Engineer: The target is a DUF4406 domain-containing protein from Flavobacteriaceae: MKQKIYIAGKVTGLPPEEVAAKFATTCARVAMEGLEPISPIEVVNNPEAEWNSAMKQCLNALMKCDAVLAMPCYEQSRGAKVELWLSFNLSIPVFFELEELKQWNNSRQPTQ

The starting design is an antibody Fv: VH: EVQLVQSGAEVKKPGASVKVSCKASGYTFKHYNIHWVRQAPGQGLEWIGGIILLFLEPIYRRKFQGRVTMTADTSTSTVYMELSSLRSEDTAVYYCARDGGNGLDYWGQGTLVTVSS VL: DVQVTQSPSSLSASVGDRVTITCRSSQSLSLTETKNLLSWYLHKPGKAPQLLIYEASTRHSGVPDRFSGSGSGTDFTLTISSLQPEDFATYYCMQSINILRTFGQGTKVEIK

Predicted structure:
């Protein structure tokens, strides 16, 4: 089974096109590493979703992930900070750069 | 290279306080947590607490609650552990260790704290 | 609190022996179906502890192949397939399923 990587970042208060492009780019980079990206955009699948409802859906998806990749925009996102705080408290690994995630992924595979 | 360098040995009297520092280098400080672990003579490893550096949020084992304070200075990439109301049973080697979710992968060299009359 | 108990408390062995140490938890350490939050450490007097195994079975970078971890749920095992002179030390398991970490009491491996 592929490891599931939750993508944390700012959605609320940004143009939808910018959000979609940013998450799509990060998801593609994660997928190139043989990992399964989990995007809050696709999890909620409703740009009109009320914040509490969207947040509950995202937290449920996060609970099923093996790690989190935080995009730099997380610093300006109330929702992403909640996700990171929960991840730290529940021992879900959090990475802030793709290179860190790649190193983590490689260390889980046998090396010769 | 990831390194954790701790402050030097301390000799204290009962009732005093000690503050041990742990300076981190070779990685992005706020992205990893720091834990403090001690070993008293003839005893096993004992977890004291840790600090979630992204949120500057300490968490302590109940045994130490009220006597321990963990803080950080992000400008110097340094974590501090202060233990107050020292007793002879607090004599131990104190370690800081880094946690990124894959175990405690890098450790400081240890700081001997001796509490004696 | 989550308690972890090691067995045996000590053992004597010769170079080349296969050594097995067990760690039992008072509650499940399964974060997911495939992820168990149990790590193993080696500790020698006068030196800092060293991480050997994390997530029950993943060797930390640079750890020799003779060290392996196994188990899930509440029962875990560290195996040293062929004991070397540098392996005489005290071994500890640690749970990280919750924020309050707990070490086992340790297993001292001594030369016979």
């Amino acid at each position: 089974m592929k490891q599931k990587i939750y993508i944390a970042g700012k959605v609320t208060g940004l143009p939808p096109e910018e959000v979609a492009a940013k998450f799509a780019t990060t998801c593609a980079r994660v997928a190139m590493e043989g990992l399964e990206p989990i995007s809050p955009i696709e999890v909620v699948n409703n740009p009109e979703a009320e914040w509490n409802s969207a947040m509950k859906q995202c937290l449920n998806a996060l609970m099923k992930c093996d790690a989190v990749l935080a995009m730099p925009c997380y610093e300006q996102s109330r929702g992403a900070k909640v996700e990171l705080w929960l991840s730290f408290n529940l021992s879900i690994p959090v990475f802030f750069e793709l290179e860190e995630l790649k190193q983590w992924n490689n260390s889980r595979q046998p090396t010769q | 290279e990831v390194q954790l360098v701790q402050s030097g040995a301390e000799v204290k009297k009962p009732g005093a306080s000690v503050k041990v520092s742990c300076k981190a280098s070779g990685y992005t400080f706020k992205h990893y947590n720091i834990h403090w672990v001690r070993q008293a003579p003839g005893q096993g490893l004992e977890w004291i607490g840790g600090i979630i550096l992204l949120f500057l949020e300490p968490i302590y084992r109940r045994k130490f609650q009220g006597r321990v304070t963990m803080t950080a200075d992000t400008s110097t990439s340094t974590v501090y552990m202060e233990l107050s109301s020292l007793r002879s049973e607090d004599t131990a080697v104190y370690y800081c260790a880094r946690d990124g979710g894959n175990g405690l992968d890098y450790w400081g060299q240890g700081t001997l704290v001796t509490v004696s009359s | 609190d989550v308690q972890v108990t090691q067995s045996p408390s000590s053992l004597s062995a010769s170079v080349g022996d296969r050594v097995t140490i067990t760690c039992r938890s008072s509650q499940s350490l399964s974060l997911t179906e495939t992820k168990n939050l149990l790590s193993w450490y080696l500790h020698k007097p006068g030196k800092a502890p060293q991480l050997l195994i994390y997530e029950a079975s993943t060797r930390h970078s640079g750890v020799p192949d003779r060290f392996s971890g196994s188990g899930s749920g509440t029962d875990f095992t560290l195996t040293i397939s062929s004991l070397q002179p540098e392996d005489f030390a005290t071994y500890y398991c640690m749970q990280s399923i919750n924020i309050l970490r707990t070490f086992g009491q340790g297993t001292k491996v001594e030369i016979k």

How does it sit on the target?

Analyst: Every structure and binding effect described here is predicted by computation rather than measured. Numbering runs sequentially along each chain and follows no antibody scheme.

Heavy-chain I52, L54 and F55 in CDR-H2 cover a largely hydrophobic patch formed by target Y74, K81, L84, W85, F88 and F96. Heavy-chain H31 and N33 add packing, E57 hydrogen-bonds to target W85, and heavy-chain K30 forms a salt bridge with target E75. The light chain reaches target D66, S91, S107 and R108.

Engineer: What does light-chain S96->T do in CDR-L3?

Analyst: Predicted binding is essentially unchanged. Both residues hydrogen-bond to target S91 through their own backbone, so the extra methyl group probably matters little. The start remains the running best, and only a replacement that ranks higher is carried forward.

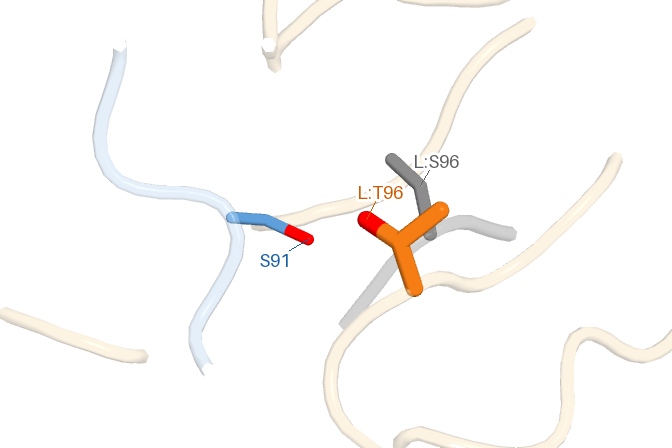
Light-chain S96->T beside target S91, with the old side chain gray, the new one orange and the target blue. Dashes in these pictures mark polar contacts in a single prediction; the description keeps to bonds found in a majority of the models.

Engineer: And light-chain N98->D, in the same loop?

Analyst: It ranks about level and is not kept. Neither side chain holds a steady contact with the target. Light-chain T32 and T58 gain contacts with target D66 and R108 respectively, without evident benefit.

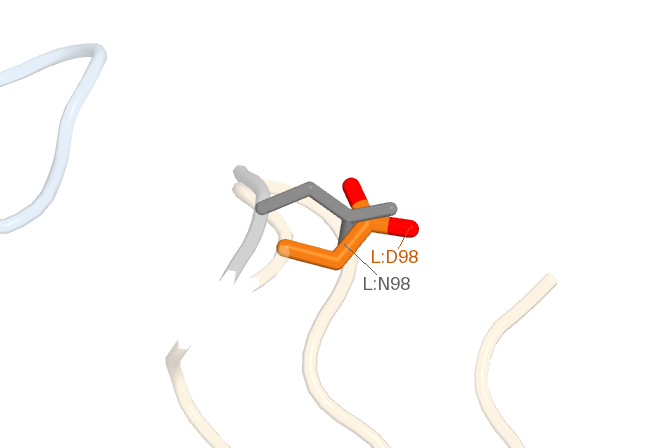
Light-chain N98->D, with no target residue near enough to draw.

Engineer: What about heavy-chain H31->I in CDR-H1?

Analyst: Predicted binding is sharply reduced. Histidine rests against target F96, whereas the isoleucine variant cannot be placed reliably on the target. A flat ring may suit that aromatic neighbor better than a branched side chain.

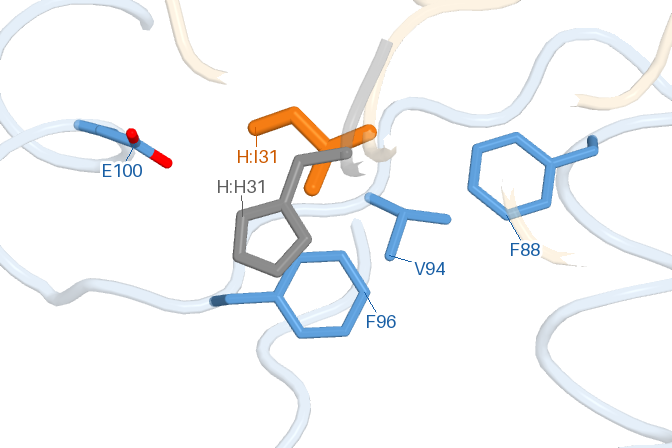
Heavy-chain H31->I among target F88, V94, F96 and E100.

Engineer: How does light-chain I99->R fare in CDR-L3?

Analyst: It ranks about the same, so isoleucine stays. Isoleucine only grazes target F88 and N89, while arginine lies against N89 and hydrogen-bonds to it. The cost of restraining a long, charged side chain may offset that gain.

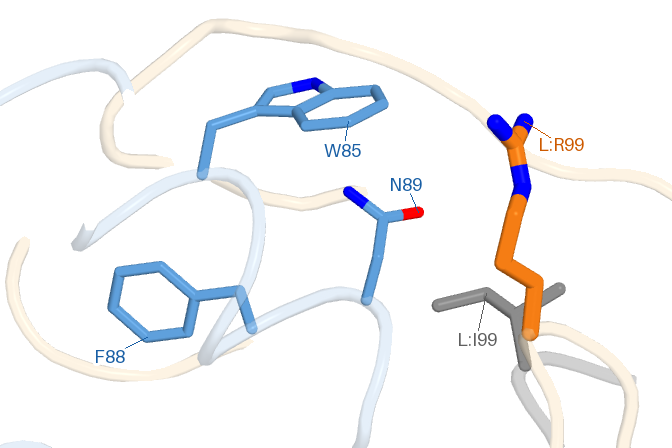
Light-chain I99->R near target W85, F88 and N89.

Engineer: What follows from heavy-chain F55->V in CDR-H2?

Analyst: This is expected to be a much weaker binder. Phenylalanine spans K81, L84, W85 and F88 along a target helix, and with valine no dependable binding arrangement emerges. Valine is hydrophobic too, but probably too short to cover that surface.

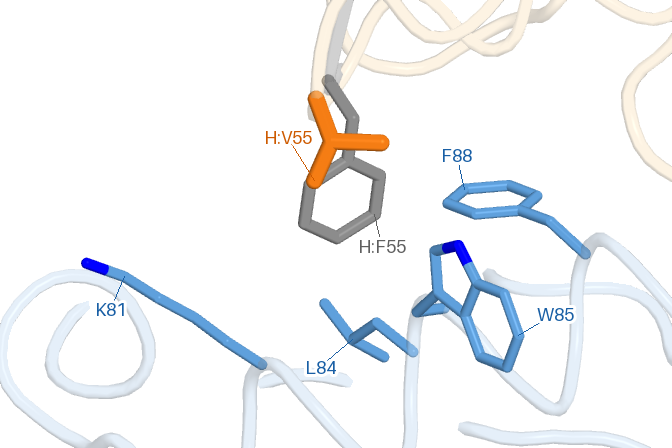
Heavy-chain F55->V facing target K81, L84, W85 and F88.

Engineer: And nearby, heavy-chain E57->I?

Analyst: It ranks far lower. Glutamate hydrogen-bonds to target W85, presumably at the indole NH, which an isoleucine side chain cannot do. That loss is a plausible cause, though the variant's placement is too uncertain to show new contacts.

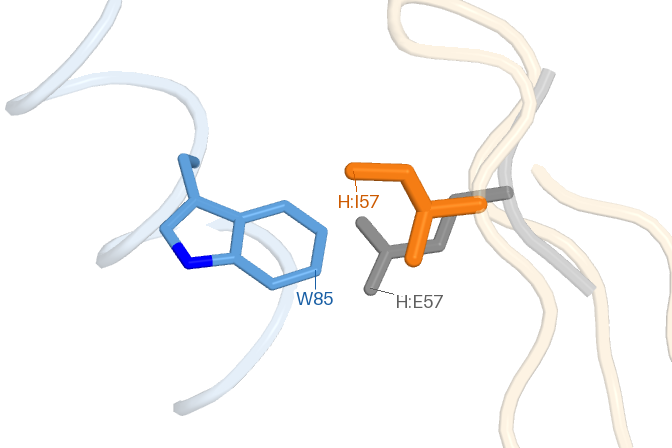
Heavy-chain E57->I next to target W85.

Engineer: What does heavy-chain G100->T do in CDR-H3?

Analyst: Predicted binding is about unchanged, and the start is still the running best. Glycine skims target P93, and threonine only skims P93 and V94. The light chain picks up packing against target S91, I92 and R108, but the ranking does not reflect it.

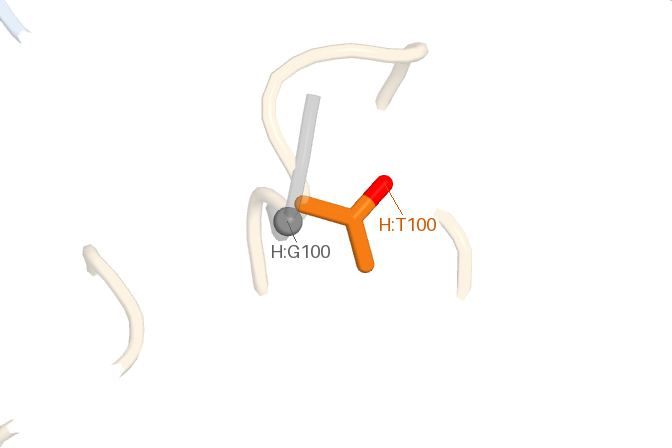
Heavy-chain G100->T, with no target residue within drawing range.

Engineer: How about light-chain K35->I in CDR-L1?

Analyst: Predicted binding is improved, making this the running best. Lysine lies against target D66 and hydrogen-bonds to its backbone, but also puts a positive charge close to target R108. Isoleucine keeps the D66 packing and reaches target W104. Relief of charge repulsion and a better hydrophobic fit are likely contributors.

Elsewhere, heavy-chain H31 gains a hydrogen bond to target Y74, light-chain T32 gains one to target D66, and light-chain L31 meets target I92. Light-chain Y54 loses its bond to target S107.

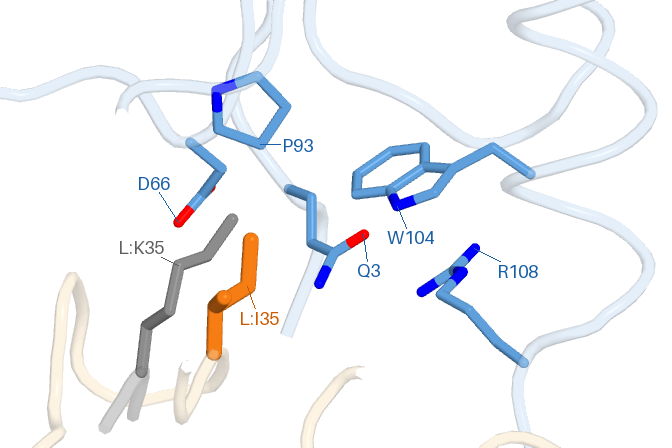
Light-chain K35->I amid target Q3, D66, P93, W104 and R108.

Engineer: With that in place, what does light-chain N98->T do?

Analyst: The ranking holds about steady, and asparagine stays. Either residue makes only glancing contact with target S91. As with aspartate earlier, the position seems tolerant of small polar side chains.

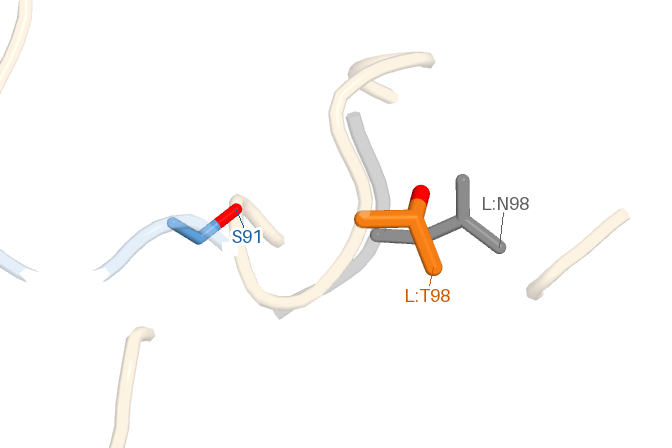
Light-chain N98->T beside target S91.

Engineer: What about heavy-chain H31->F?

Analyst: It ranks lower than the running best. Phenylalanine still sits against target F96 but cannot make the hydrogen bond to target Y74. Packing also lapses between heavy-chain F55 and target K81, and between light-chain I35 and target W104. Together with the isoleucine step, this suggests that histidine offers both a useful ring shape and useful polarity.

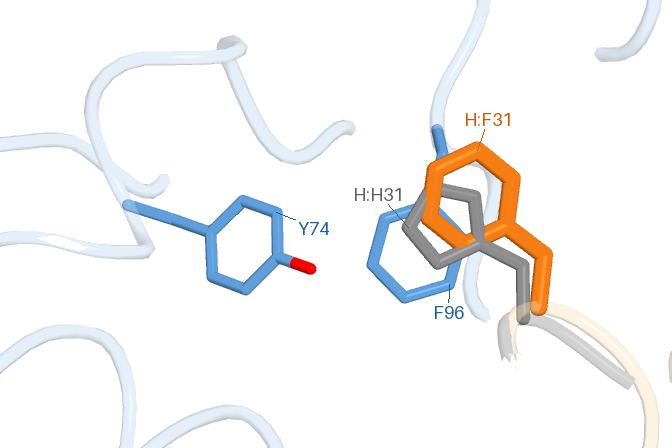
Heavy-chain H31->F with target Y74 and F96.

Engineer: And light-chain I99->N?

Analyst: This is expected to be a stronger binder, and it becomes the running best. Isoleucine by now rests against target N89. Asparagine keeps that contact and adds a hydrogen bond from its own backbone to target S91, perhaps by favoring a suitable loop shape. The gain comes despite light-chain I35 and L37 losing their packing against target W104 and S91 respectively.

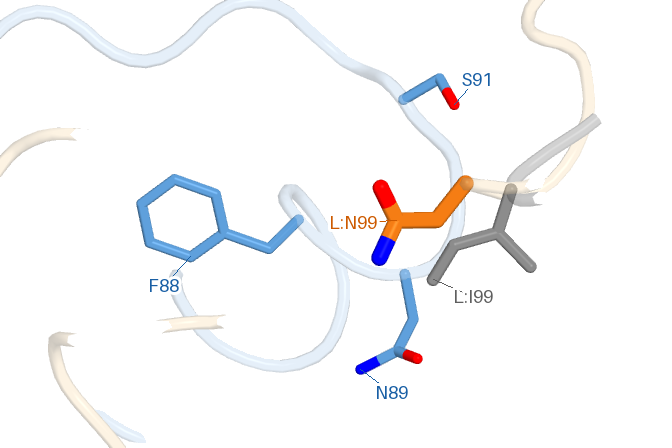
Light-chain I99->N near target F88, N89 and S91.

Engineer: What if that position changes again, with light-chain N99->T?

Analyst: Predicted binding is reduced, so asparagine is retained. Threonine touches target N89 but lacks the backbone bond to S91. Like isoleucine, it branches at the beta carbon, which may disfavor the required backbone shape. Arginine does not make that bond in its earlier step either, so avoiding such branching may not be enough.

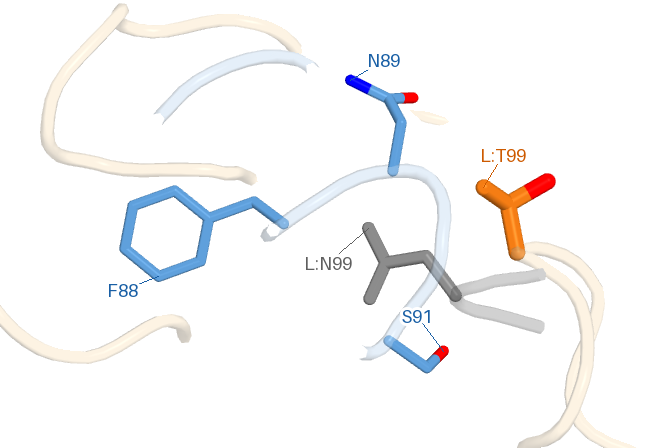
Light-chain N99->T alongside target F88, N89 and S91.

Engineer: How does heavy-chain E57->V compare?

Analyst: It ranks far lower. Valine preserves packing against target W85 but loses the hydrogen bond, and new contact between heavy-chain I52 and that tryptophan does not compensate. Light-chain N99 also trades its backbone bond to target S91 for a bond to target N89. Both hydrophobic replacements point to a need for a hydrogen-bond acceptor here.

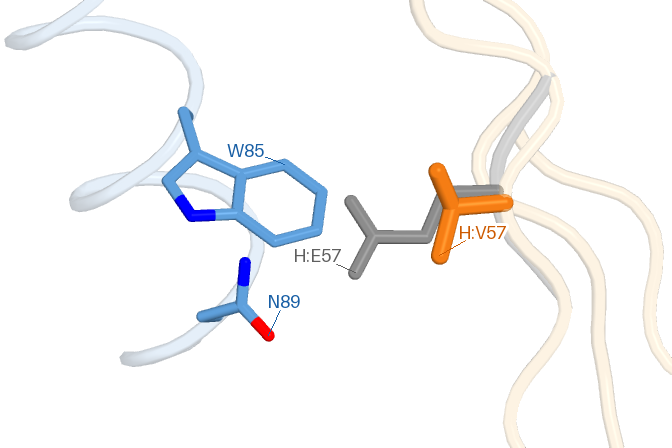
Heavy-chain E57->V near target W85 and N89.

Engineer: What happens with heavy-chain N33->S in CDR-H1?

Analyst: Predicted binding is greatly reduced. Asparagine leans on target F88, while the shorter serine makes no lasting contact. Heavy-chain L54 and F55 lose their hold on that ring as well, and light-chain N99 again switches from target S91 to N89. The asparagine appears to help seat the whole cluster around target F88.

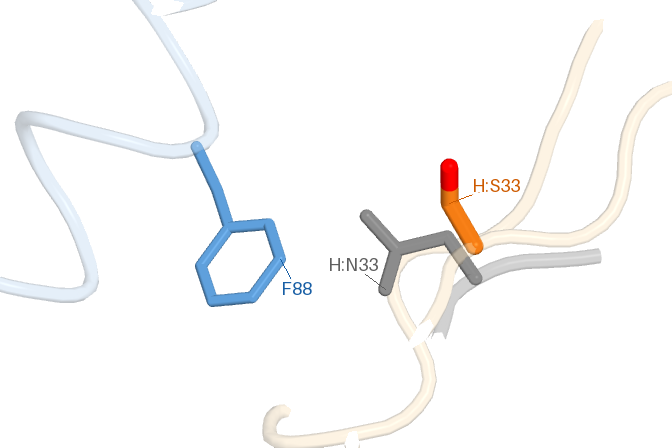
Heavy-chain N33->S beside target F88.

Engineer: And light-chain L31->G in CDR-L1?

Analyst: A weaker binder is expected. Leucine makes hydrophobic contact with target I92, and glycine has no side chain to supply it, which probably explains the drop. Light-chain L37 gains packing against target S91, while light-chain N99 moves its bond from there to target N89.

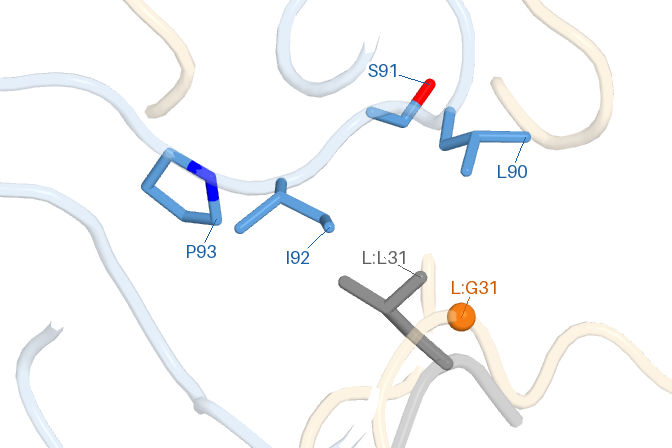
Light-chain L31->G by target L90, S91, I92 and P93.

Engineer: What does heavy-chain I52->D do in CDR-H2?

Analyst: It ranks far below the running best. Isoleucine lies against target F88, and the aspartate variant yields no trustworthy model of the complex. Burying a carboxylate against an aromatic ring is likely to be costly.

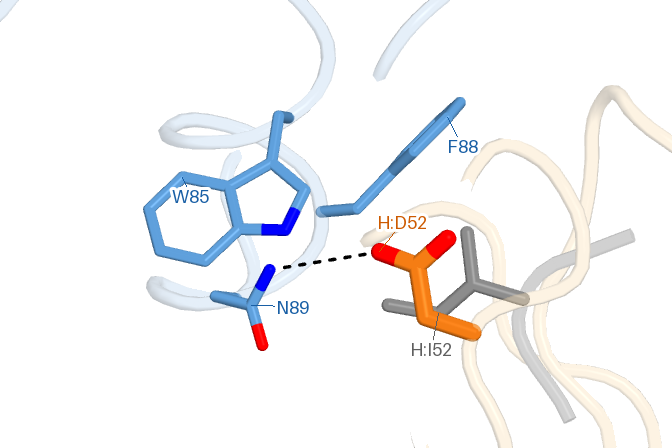
Heavy-chain I52->D facing target W85, F88 and N89.

Engineer: How about heavy-chain G101->A in CDR-H3?

Analyst: Predicted binding is improved, and the replacement is kept. Glycine only brushes target P93, whereas alanine packs against target F95. Neighboring heavy-chain N102 also gains a hydrogen bond to the backbone of target S91. The methyl group plausibly fills a small gap and steadies the loop.

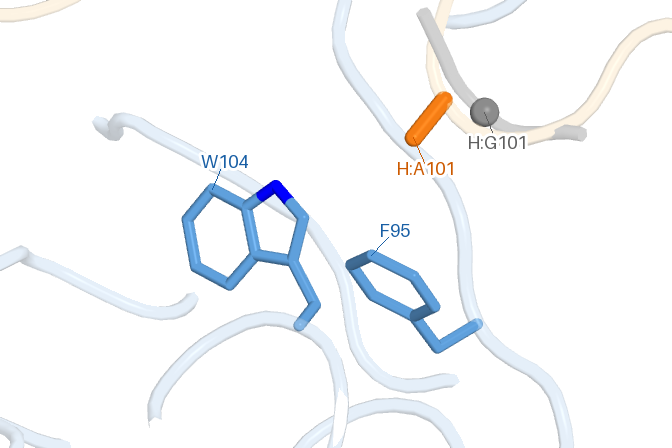
Heavy-chain G101->A near target F95 and W104.

Engineer: Which design is best overall?

Analyst: The one with light-chain K35->I/I99->N and heavy-chain G101->A. It ranks far higher than the start, and its interface is predicted with confidence.

Its sequence is: VH: EVQLVQSGAEVKKPGASVKVSCKASGYTFKHYNIHWVRQAPGQGLEWIGGIILLFLEPIYRRKFQGRVTMTADTSTSTVYMELSSLRSEDTAVYYCARDGANGLDYWGQGTLVTVSS VL: DVQVTQSPSSLSASVGDRVTITCRSSQSLSLTETINLLSWYLHKPGKAPQLLIYEASTRHSGVPDRFSGSGSGTDFTLTISSLQPEDFATYYCMQSINNLRTFGQGTKVEIK

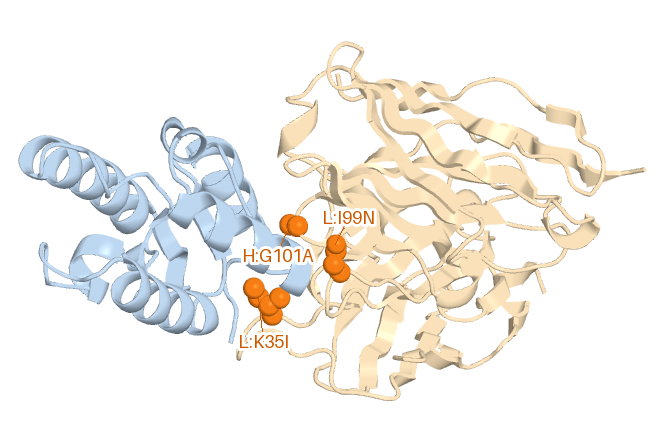
The whole final complex, with the target pale blue, the binder pale orange and the side chains that differ from the start as orange spheres.

Engineer: So what does this target want from a binder?

Analyst: The predictions favor close coverage of the helical patch around target W85 and F88. On the heavy chain, that means a large aromatic at 55, a hydrophobic side chain at 52 and asparagine at 33, with glutamate at 57 and histidine at 31 supplying hydrogen bonds. Heavy-chain L54 also packs broadly there, though no step tests it. A small alanine at heavy-chain 101 suits target F95.

On the light chain, they favor leucine at 31 against target I92, an uncharged, hydrophobic residue at 35 near target R108, and asparagine at 99, whose backbone bonds to target S91. Light-chain 96 and 98 and heavy-chain 100 tolerate the replacements tried.

They argue against shrinking the side chains around target F88, putting a negative charge against that ring or a positive one beside target R108, and trading the hydrogen-bond partners of target W85 and Y74 for purely hydrophobic residues.